A phenylalanine at the end of a helix stands out in this site on ADP-ribosyl-[dinitrogen reductase] glycohydrolase, and the starting design, a 63-residue minibinder, gathers side chains from both of its helices around that ring. All structures here are predicted, and each outcome comes from comparing computed interfaces, so nothing has been measured.

Target sequence: MWGAIAGDVIGSYFEQVPTKSTQFYLFREESTFTDDTVLTVAVADWLLHDTDLVSTLQRYVRRYPDAGYGHTFLTWAQFRQRMPYQSWGNGSAMRVSPVAYAAETLADCLYLAKKSAEVTHNHQQGIYGAQATAACVFLARTGKSKSEMRDYVENKFQYDLQRTLEEIRPHYVFDVSCQGSVPESIIAFLESTDFESAIRNAISLGGDADTMACIAGAIAEPFYGGVPEEMMNQVLPLLDDRIRETVNEFHNRFIG

Starting binder sequence: VPAPDMSIREIWRELKKLLWLLRQVGDDSEVARDIQARAQELMQVLNQKEMQNFRSSRRRADR

Computed backbone of the complex, before any changes:
Amino acid sequence: MWGAIAGDVIGSYFEQVPTKSTQFYLFREESTFTDDTVLTVAVADWLLHDTDLVSTLQRYVRRYPDAGYGHTFLTWAQFRQRMPYQSWGNGSAMRVSPVAYAAETLADCLYLAKKSAEVTHNHQQGIYGAQATAACVFLARTGKSKSEMRDYVENKFQYDLQRTLEEIRPHYVFDVSCQGSVPESIIAFLESTDFESAIRNAISLGGDADTMACIAGAIAEPFYGGVPEEMMNQVLPLLDDRIRETVNEFHNRFIG
Amino acid sequence: VPAPDMSIREIWRELKKLLWLLRQVGDDSEVARDIQARAQELMQVLNQKEMQNFRSSRRRADR
């Protein structure tokens, strides 16, 4: 799950200062973890402790109230709601990656992805975004090729993954929907050659940069064999002890 | 005002007022439960209206 966290941190500046270039400094003074990191860790915590997912998500919002949550999600948490609100936003996809490591099969991965999404994002596009992202993470960690991933996701979720970044980038605009950001984040990974280029590709679209880099980074990490050490040396000091401890516990249980 | 007759902007204004009121009352009070029930109704309608308008507004913050 370091790939999701690194993608969030690296992308965090570029949500407010968008770019259409792949040439930029990965880390800046303003770089920070956001809601993408917080809620990814909350999903990992849920899988570790078999707790109620609704109250786990809402507890993480209370611990990190200024992380930049979507308005409807923050409202849901502040009112301590238990019912989902039919979201189709990419917030389901951004937090899902831990389920792909807890799953023993692809079928388990899709089931857990749906369970993680449907407590807020029970719209079909919200579920599909979570399932497509988790499936890519699972297929990457189980040694599947980019071609096998593309074929699976296209057939299962009807995403058009034949488009290129060159075709998308000039016209792509900020879009928080699963159907308008998850396919493009997967394409950013598919056209990458290493972890760094997956992140650079995602940010270069000029959209919801931290979330798209979070998704692309989550897939790229298992595919390329980890997050580069030099990036981790910049990311780890920005996290608090609770986040680092939870991620390390998750990795020891499900990855080690 | 019934939630289906409210605009998206009116819904957000009412949700903001309801949250402020919720913070003024005890967690287990009947008033708190009424506030939470109204908020749930408003959020469901809000999402329905945003789905209806999605063709022109892919950037709505419904993460």

The phenylalanine is target F79, surrounded by L15, L18 and L19 together with L22 from the binder's first helix, and by I35 and A39 from its second. The second helix continues along a target loop that runs from R80 to W88. Each variant is compared with the reference, meaning the best design so far, which at first is the starting binder.

The edit N47T improves predicted binding. In the binder's second helix, N47 hydrogen bonds to the backbone of target Y85 and Q86. Threonine keeps the bond to Y85 and still rests against Q86, but gives up the bond there. The contacts alone do not explain the gain, though a shorter, less flexible side chain may sit more easily against this loop. The variant becomes the reference.

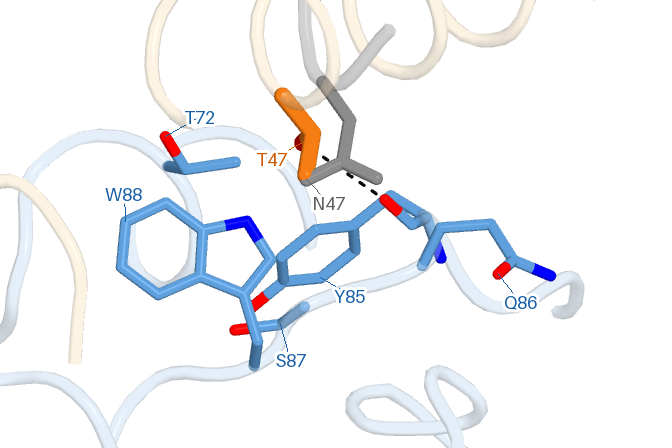
N47T is shown with the old side chain in gray, the new one in orange, and target T72, Y85, Q86, S87 and W88 in blue. Dashes in these pictures mark polar contacts in a single prediction; the text follows the consensus of the predictions, so the two can differ.

With R58E, predicted binding is essentially unchanged. The edit reverses a charge late in the second helix, where neither side chain holds a lasting contact with the target in these models. Binder M51 loses touch with target H123 at no evident cost, and the reference keeps R58.

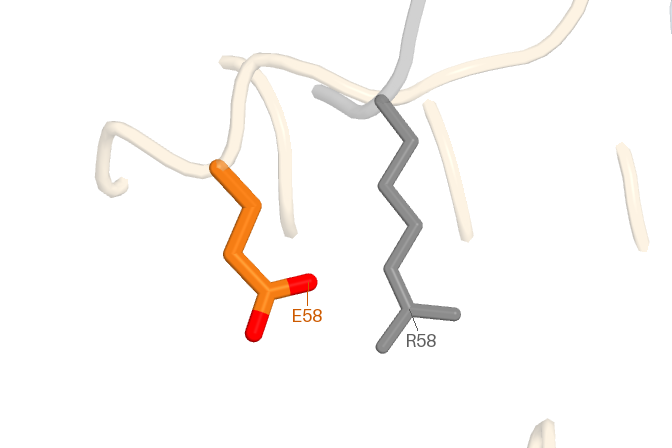
R58E is shown with the old binder laid onto the new pose and no target residue near enough to draw.

W12R, in the first helix, leaves predicted affinity about where it was. The tryptophan lies against target H71 and T75, whereas arginine meets only H71. Elsewhere, binder Q36 and T47 gain hydrogen bonds to target Q81 and W88, respectively, while some packing is lost, including that of binder I35 against target F79. These shifts may offset one another, and the edit is not kept.

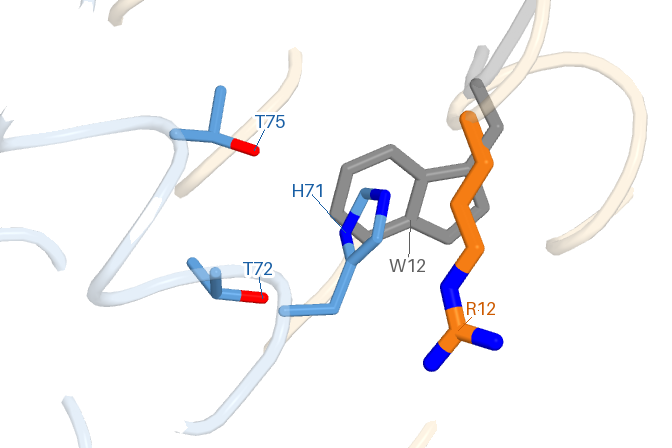
W12R appears beside target H71, T72 and T75.

F54Y makes predicted affinity much higher. In the reference, this second-helix phenylalanine lies against target W88, D175 and S177. Tyrosine preserves that packing, extends it to Q179 and forms hydrogen bonds with D175 and S177. The likely reason for the gain is that this patch offers an aromatic surface beside polar groups, and a ring tipped with a hydroxyl can satisfy both. Binder W12 also picks up target T72, while binder T47 slips away from target Q86. The reference is now N47T+F54Y.

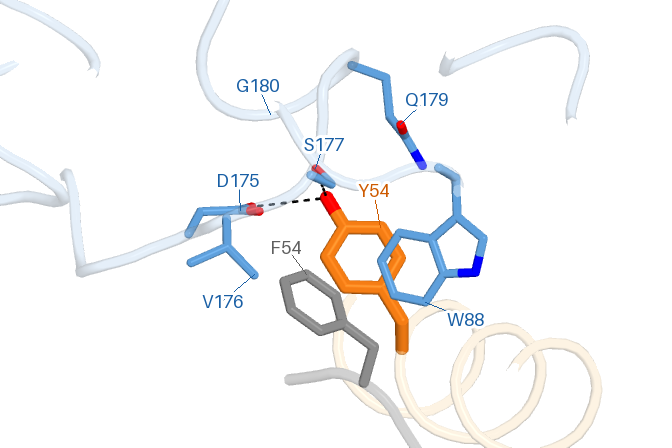
F54Y is drawn among target W88, D175, V176, S177, Q179 and G180.

W12L sharply reduces predicted binding. The broad indole ring spans target H71, T72 and T75, but leucine only grazes H71, and at the other end of the interface binder Y54 loses target Q179. Hydrophobic character alone therefore seems insufficient at position 12. Reach probably matters, since the longer arginine at least stays against H71. W12 remains.

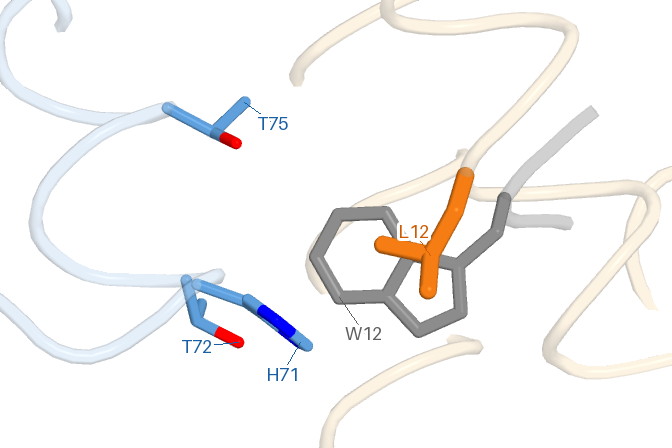
W12L is shown with target H71, T72 and T75.

The edit R59K has no appreciable effect on predicted binding. Although binder R59 touches target F174 in the starting model, it has no persistent partner in the current reference, and lysine finds none either. The reference stays as it is.

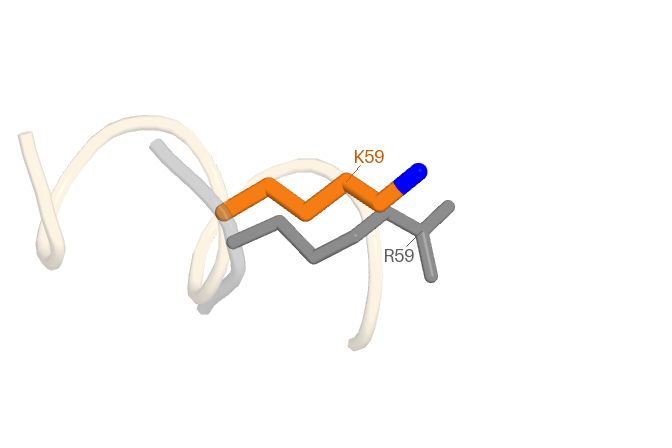
R59K is shown with no target residue within drawing range.

For Q40M, predicted affinity is higher. This second-helix glutamine rests on target M83 and hydrogen bonds to the backbone of P84. Methionine gives up that bond and lies against Q81, M83 and Y85. A flexible, nonpolar side chain plausibly suits this surface better, because burying it is favorable, whereas an amide must shed water to make its hydrogen bond. The edit is carried forward, giving the reference N47T+F54Y+Q40M.

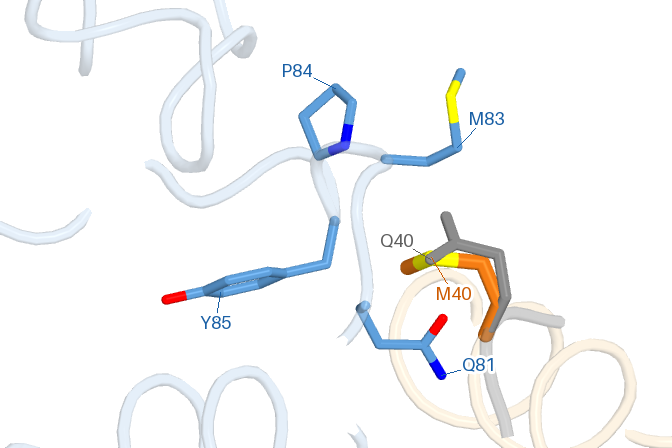
Q40M appears alongside target Q81, M83, P84 and Y85.

When W12R is made on this reference, predicted affinity is lower. Arginine again holds only target H71, now giving up both T72 and T75, and the only contact gained is between binder T47 and target Q86. The same edit is neutral in the earlier background, perhaps because tryptophan covers less of the target helix there and new hydrogen bonds elsewhere compensate. An edit's effect can thus depend on the design that receives it. The reference retains W12.

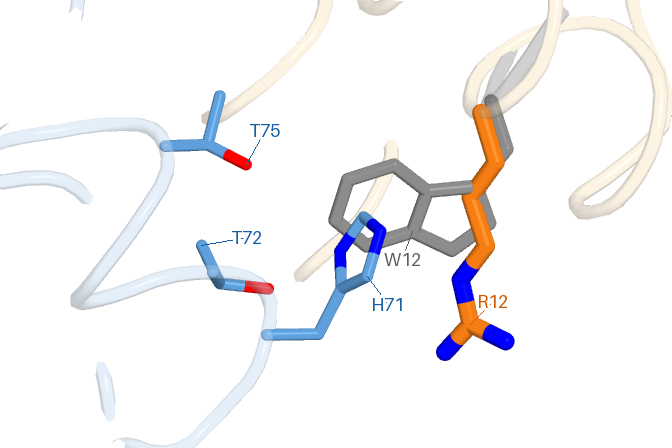
W12R is drawn in this background with target H71, T72 and T75.

R63K leaves predicted binding unchanged. In the starting model, the binder's terminal arginine forms salt bridges with an acidic cluster of target E15, D35, D36, D208 and D210. Those contacts do not persist in the reference, and lysine does not restore them, a reason to be cautious about attractive contacts modelled at a chain end. The edit is dropped.

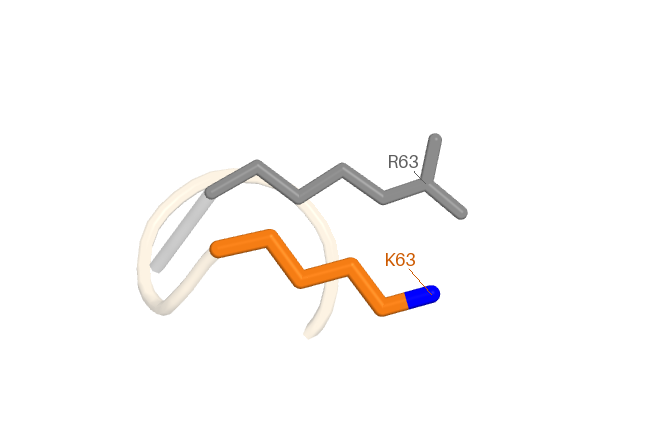
R63K is pictured without target residues, none being close enough to draw.

After M43L, predicted affinity is about the same. From the middle of the second helix, methionine contacts target T75, W76 and Q81. Leucine keeps T75 and W76, which suggests that a medium-sized aliphatic side chain is enough and that the reach to Q81 is dispensable. The reference keeps M43.

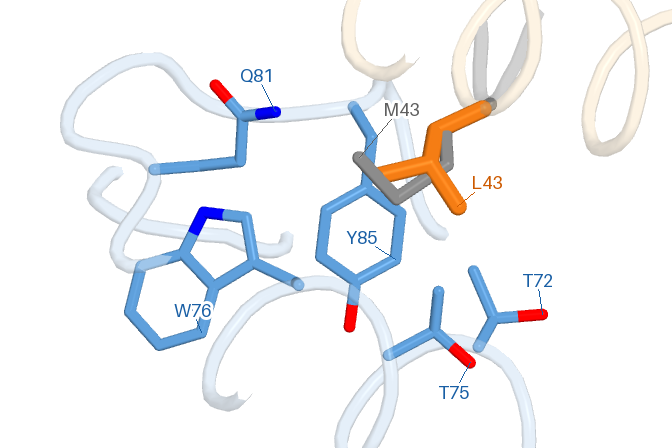
M43L is shown among target T72, T75, W76, Q81 and Y85.

Q36R makes little difference to predicted binding. At this second-helix position, both side chains hydrogen bond to the backbone of target F79, and the binder's own backbone bonds to target Q81 in either case. Glutamine and arginine are both long hydrogen bond donors and appear to do the same job, so Q36 stays.

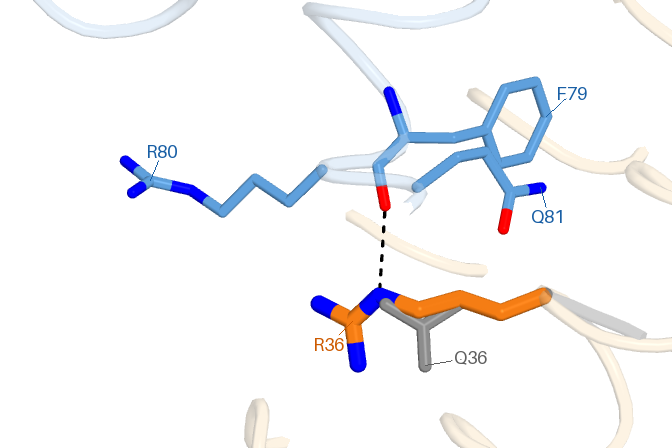
Q36R appears next to target F79, R80 and Q81.

With A61G, predicted affinity holds level. Neither residue engages the target, although binder T47 regains its contact with target Q86. Glycine tends to loosen a helix, but that probably matters little so near the end of the chain. The edit is not adopted.

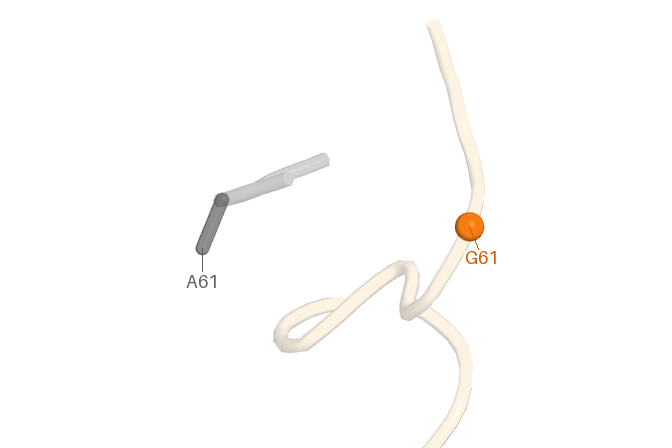
A61G is shown with the old binder superposed on the new pose and no target residue in range.

M51E neither improves nor reduces predicted binding to any clear degree. Like methionine, glutamate at this second-helix position lies against target W88, and it adds packing and a hydrogen bond with target H123. Meanwhile, binder T47 gains contact with target Q86 but loses its backbone hydrogen bond to W88. That loss, or the cost of partly burying a charge, may cancel the new bond. M51 is retained.

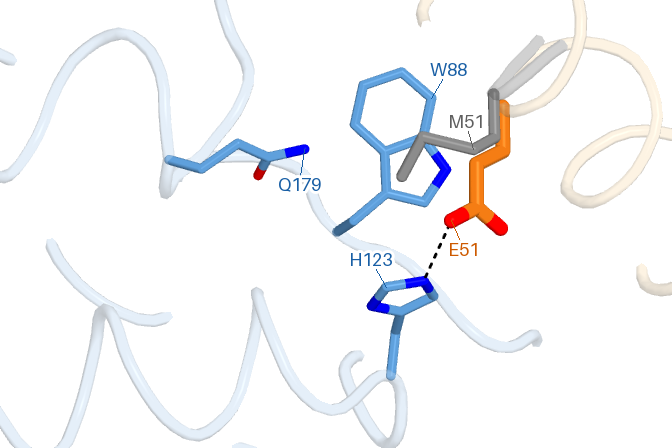
M51E is drawn with target W88, H123 and Q179.

The E50Q variant matches the reference in predicted affinity, or nearly so. Both side chains merely brush target T72 and W88 from the second helix, so removing the charge presumably has little to act on. The reference is unaltered.

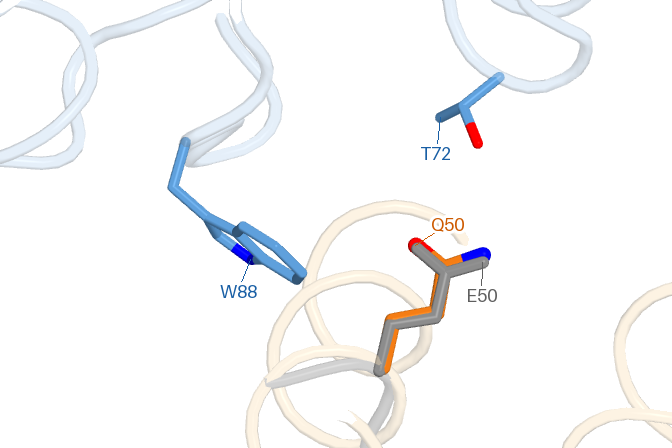
E50Q is shown near target T72 and W88.

D27G, in the loop between the binder's helices, leaves predicted binding much as before. Aspartate has only a glancing contact with target R80, and glycine loses it. Despite their opposite charges, the pair appears to contribute little. The edit is not carried forward.

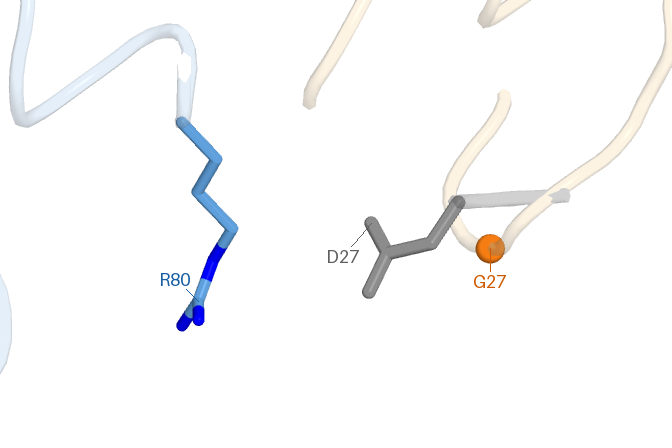
D27G appears with target R80.

M43F reduces predicted binding. Phenylalanine keeps methionine's contacts with target T75, W76 and Q81 and adds T72 and F79. Binder Q36 also gains a hydrogen bond to target Q81, and binder T47 a contact with target Q86. Touching more of the target evidently does not guarantee a better fit. Since leucine is tolerated here, a reasonable inference is that the bulky, rigid ring crowds a space suited to an aliphatic chain. M43 stays.

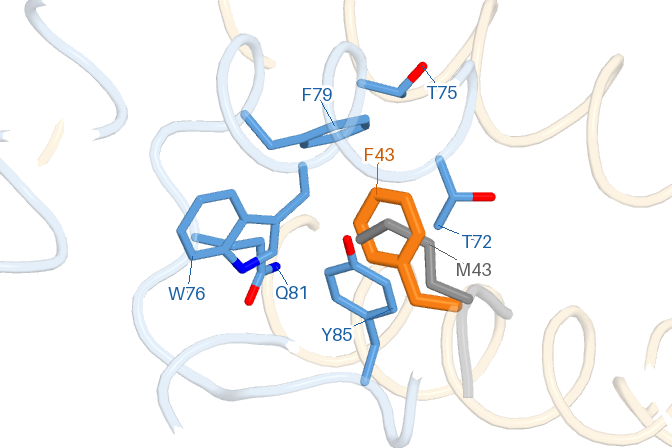
M43F is drawn among target T72, T75, W76, F79, Q81 and Y85.

The best design overall is N47T+F54Y+Q40M. Its predicted affinity is much higher than that of the starting binder, and its interface is modelled with confidence.

Final binder sequence: VPAPDMSIREIWRELKKLLWLLRQVGDDSEVARDIQARAMELMQVLTQKEMQNYRSSRRRADR

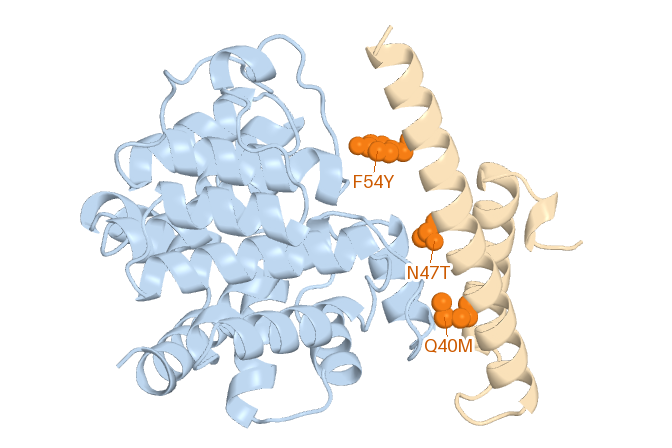
The whole final complex is shown with the target in pale blue, the binder in pale orange, and the side chains from N47T+F54Y+Q40M as orange spheres.

Against this target, the predictions favor a binder that encloses target F79 in aliphatic side chains, here L15, L18, L19, L22 and A39, although no variant tests those positions. On the same target helix, H71, T72 and T75 are best covered by tryptophan at binder position 12, while T75 and W76 accept methionine or leucine at binder position 43. Along the following target loop, the favored binder residues are a long hydrogen bond donor at 36, methionine at 40 and threonine at 47, with the untested Q44 bonding to the backbone of target P84. The largest predicted gain comes from tyrosine at 54, which lies against target W88 while hydrogen bonding to D175 and S177.

The predictions argue against leucine at binder position 12, against arginine there once Y54 and M40 are present, and against phenylalanine at 43. The edits tried at 50 and 51, in the connecting loop and near the C terminus bring no predicted benefit, though binder R58 forms a salt bridge with target D175 in the final model and is untested in that setting. Throughout, the predictions favor side chains whose size and polarity match the local surface over those that simply add contacts.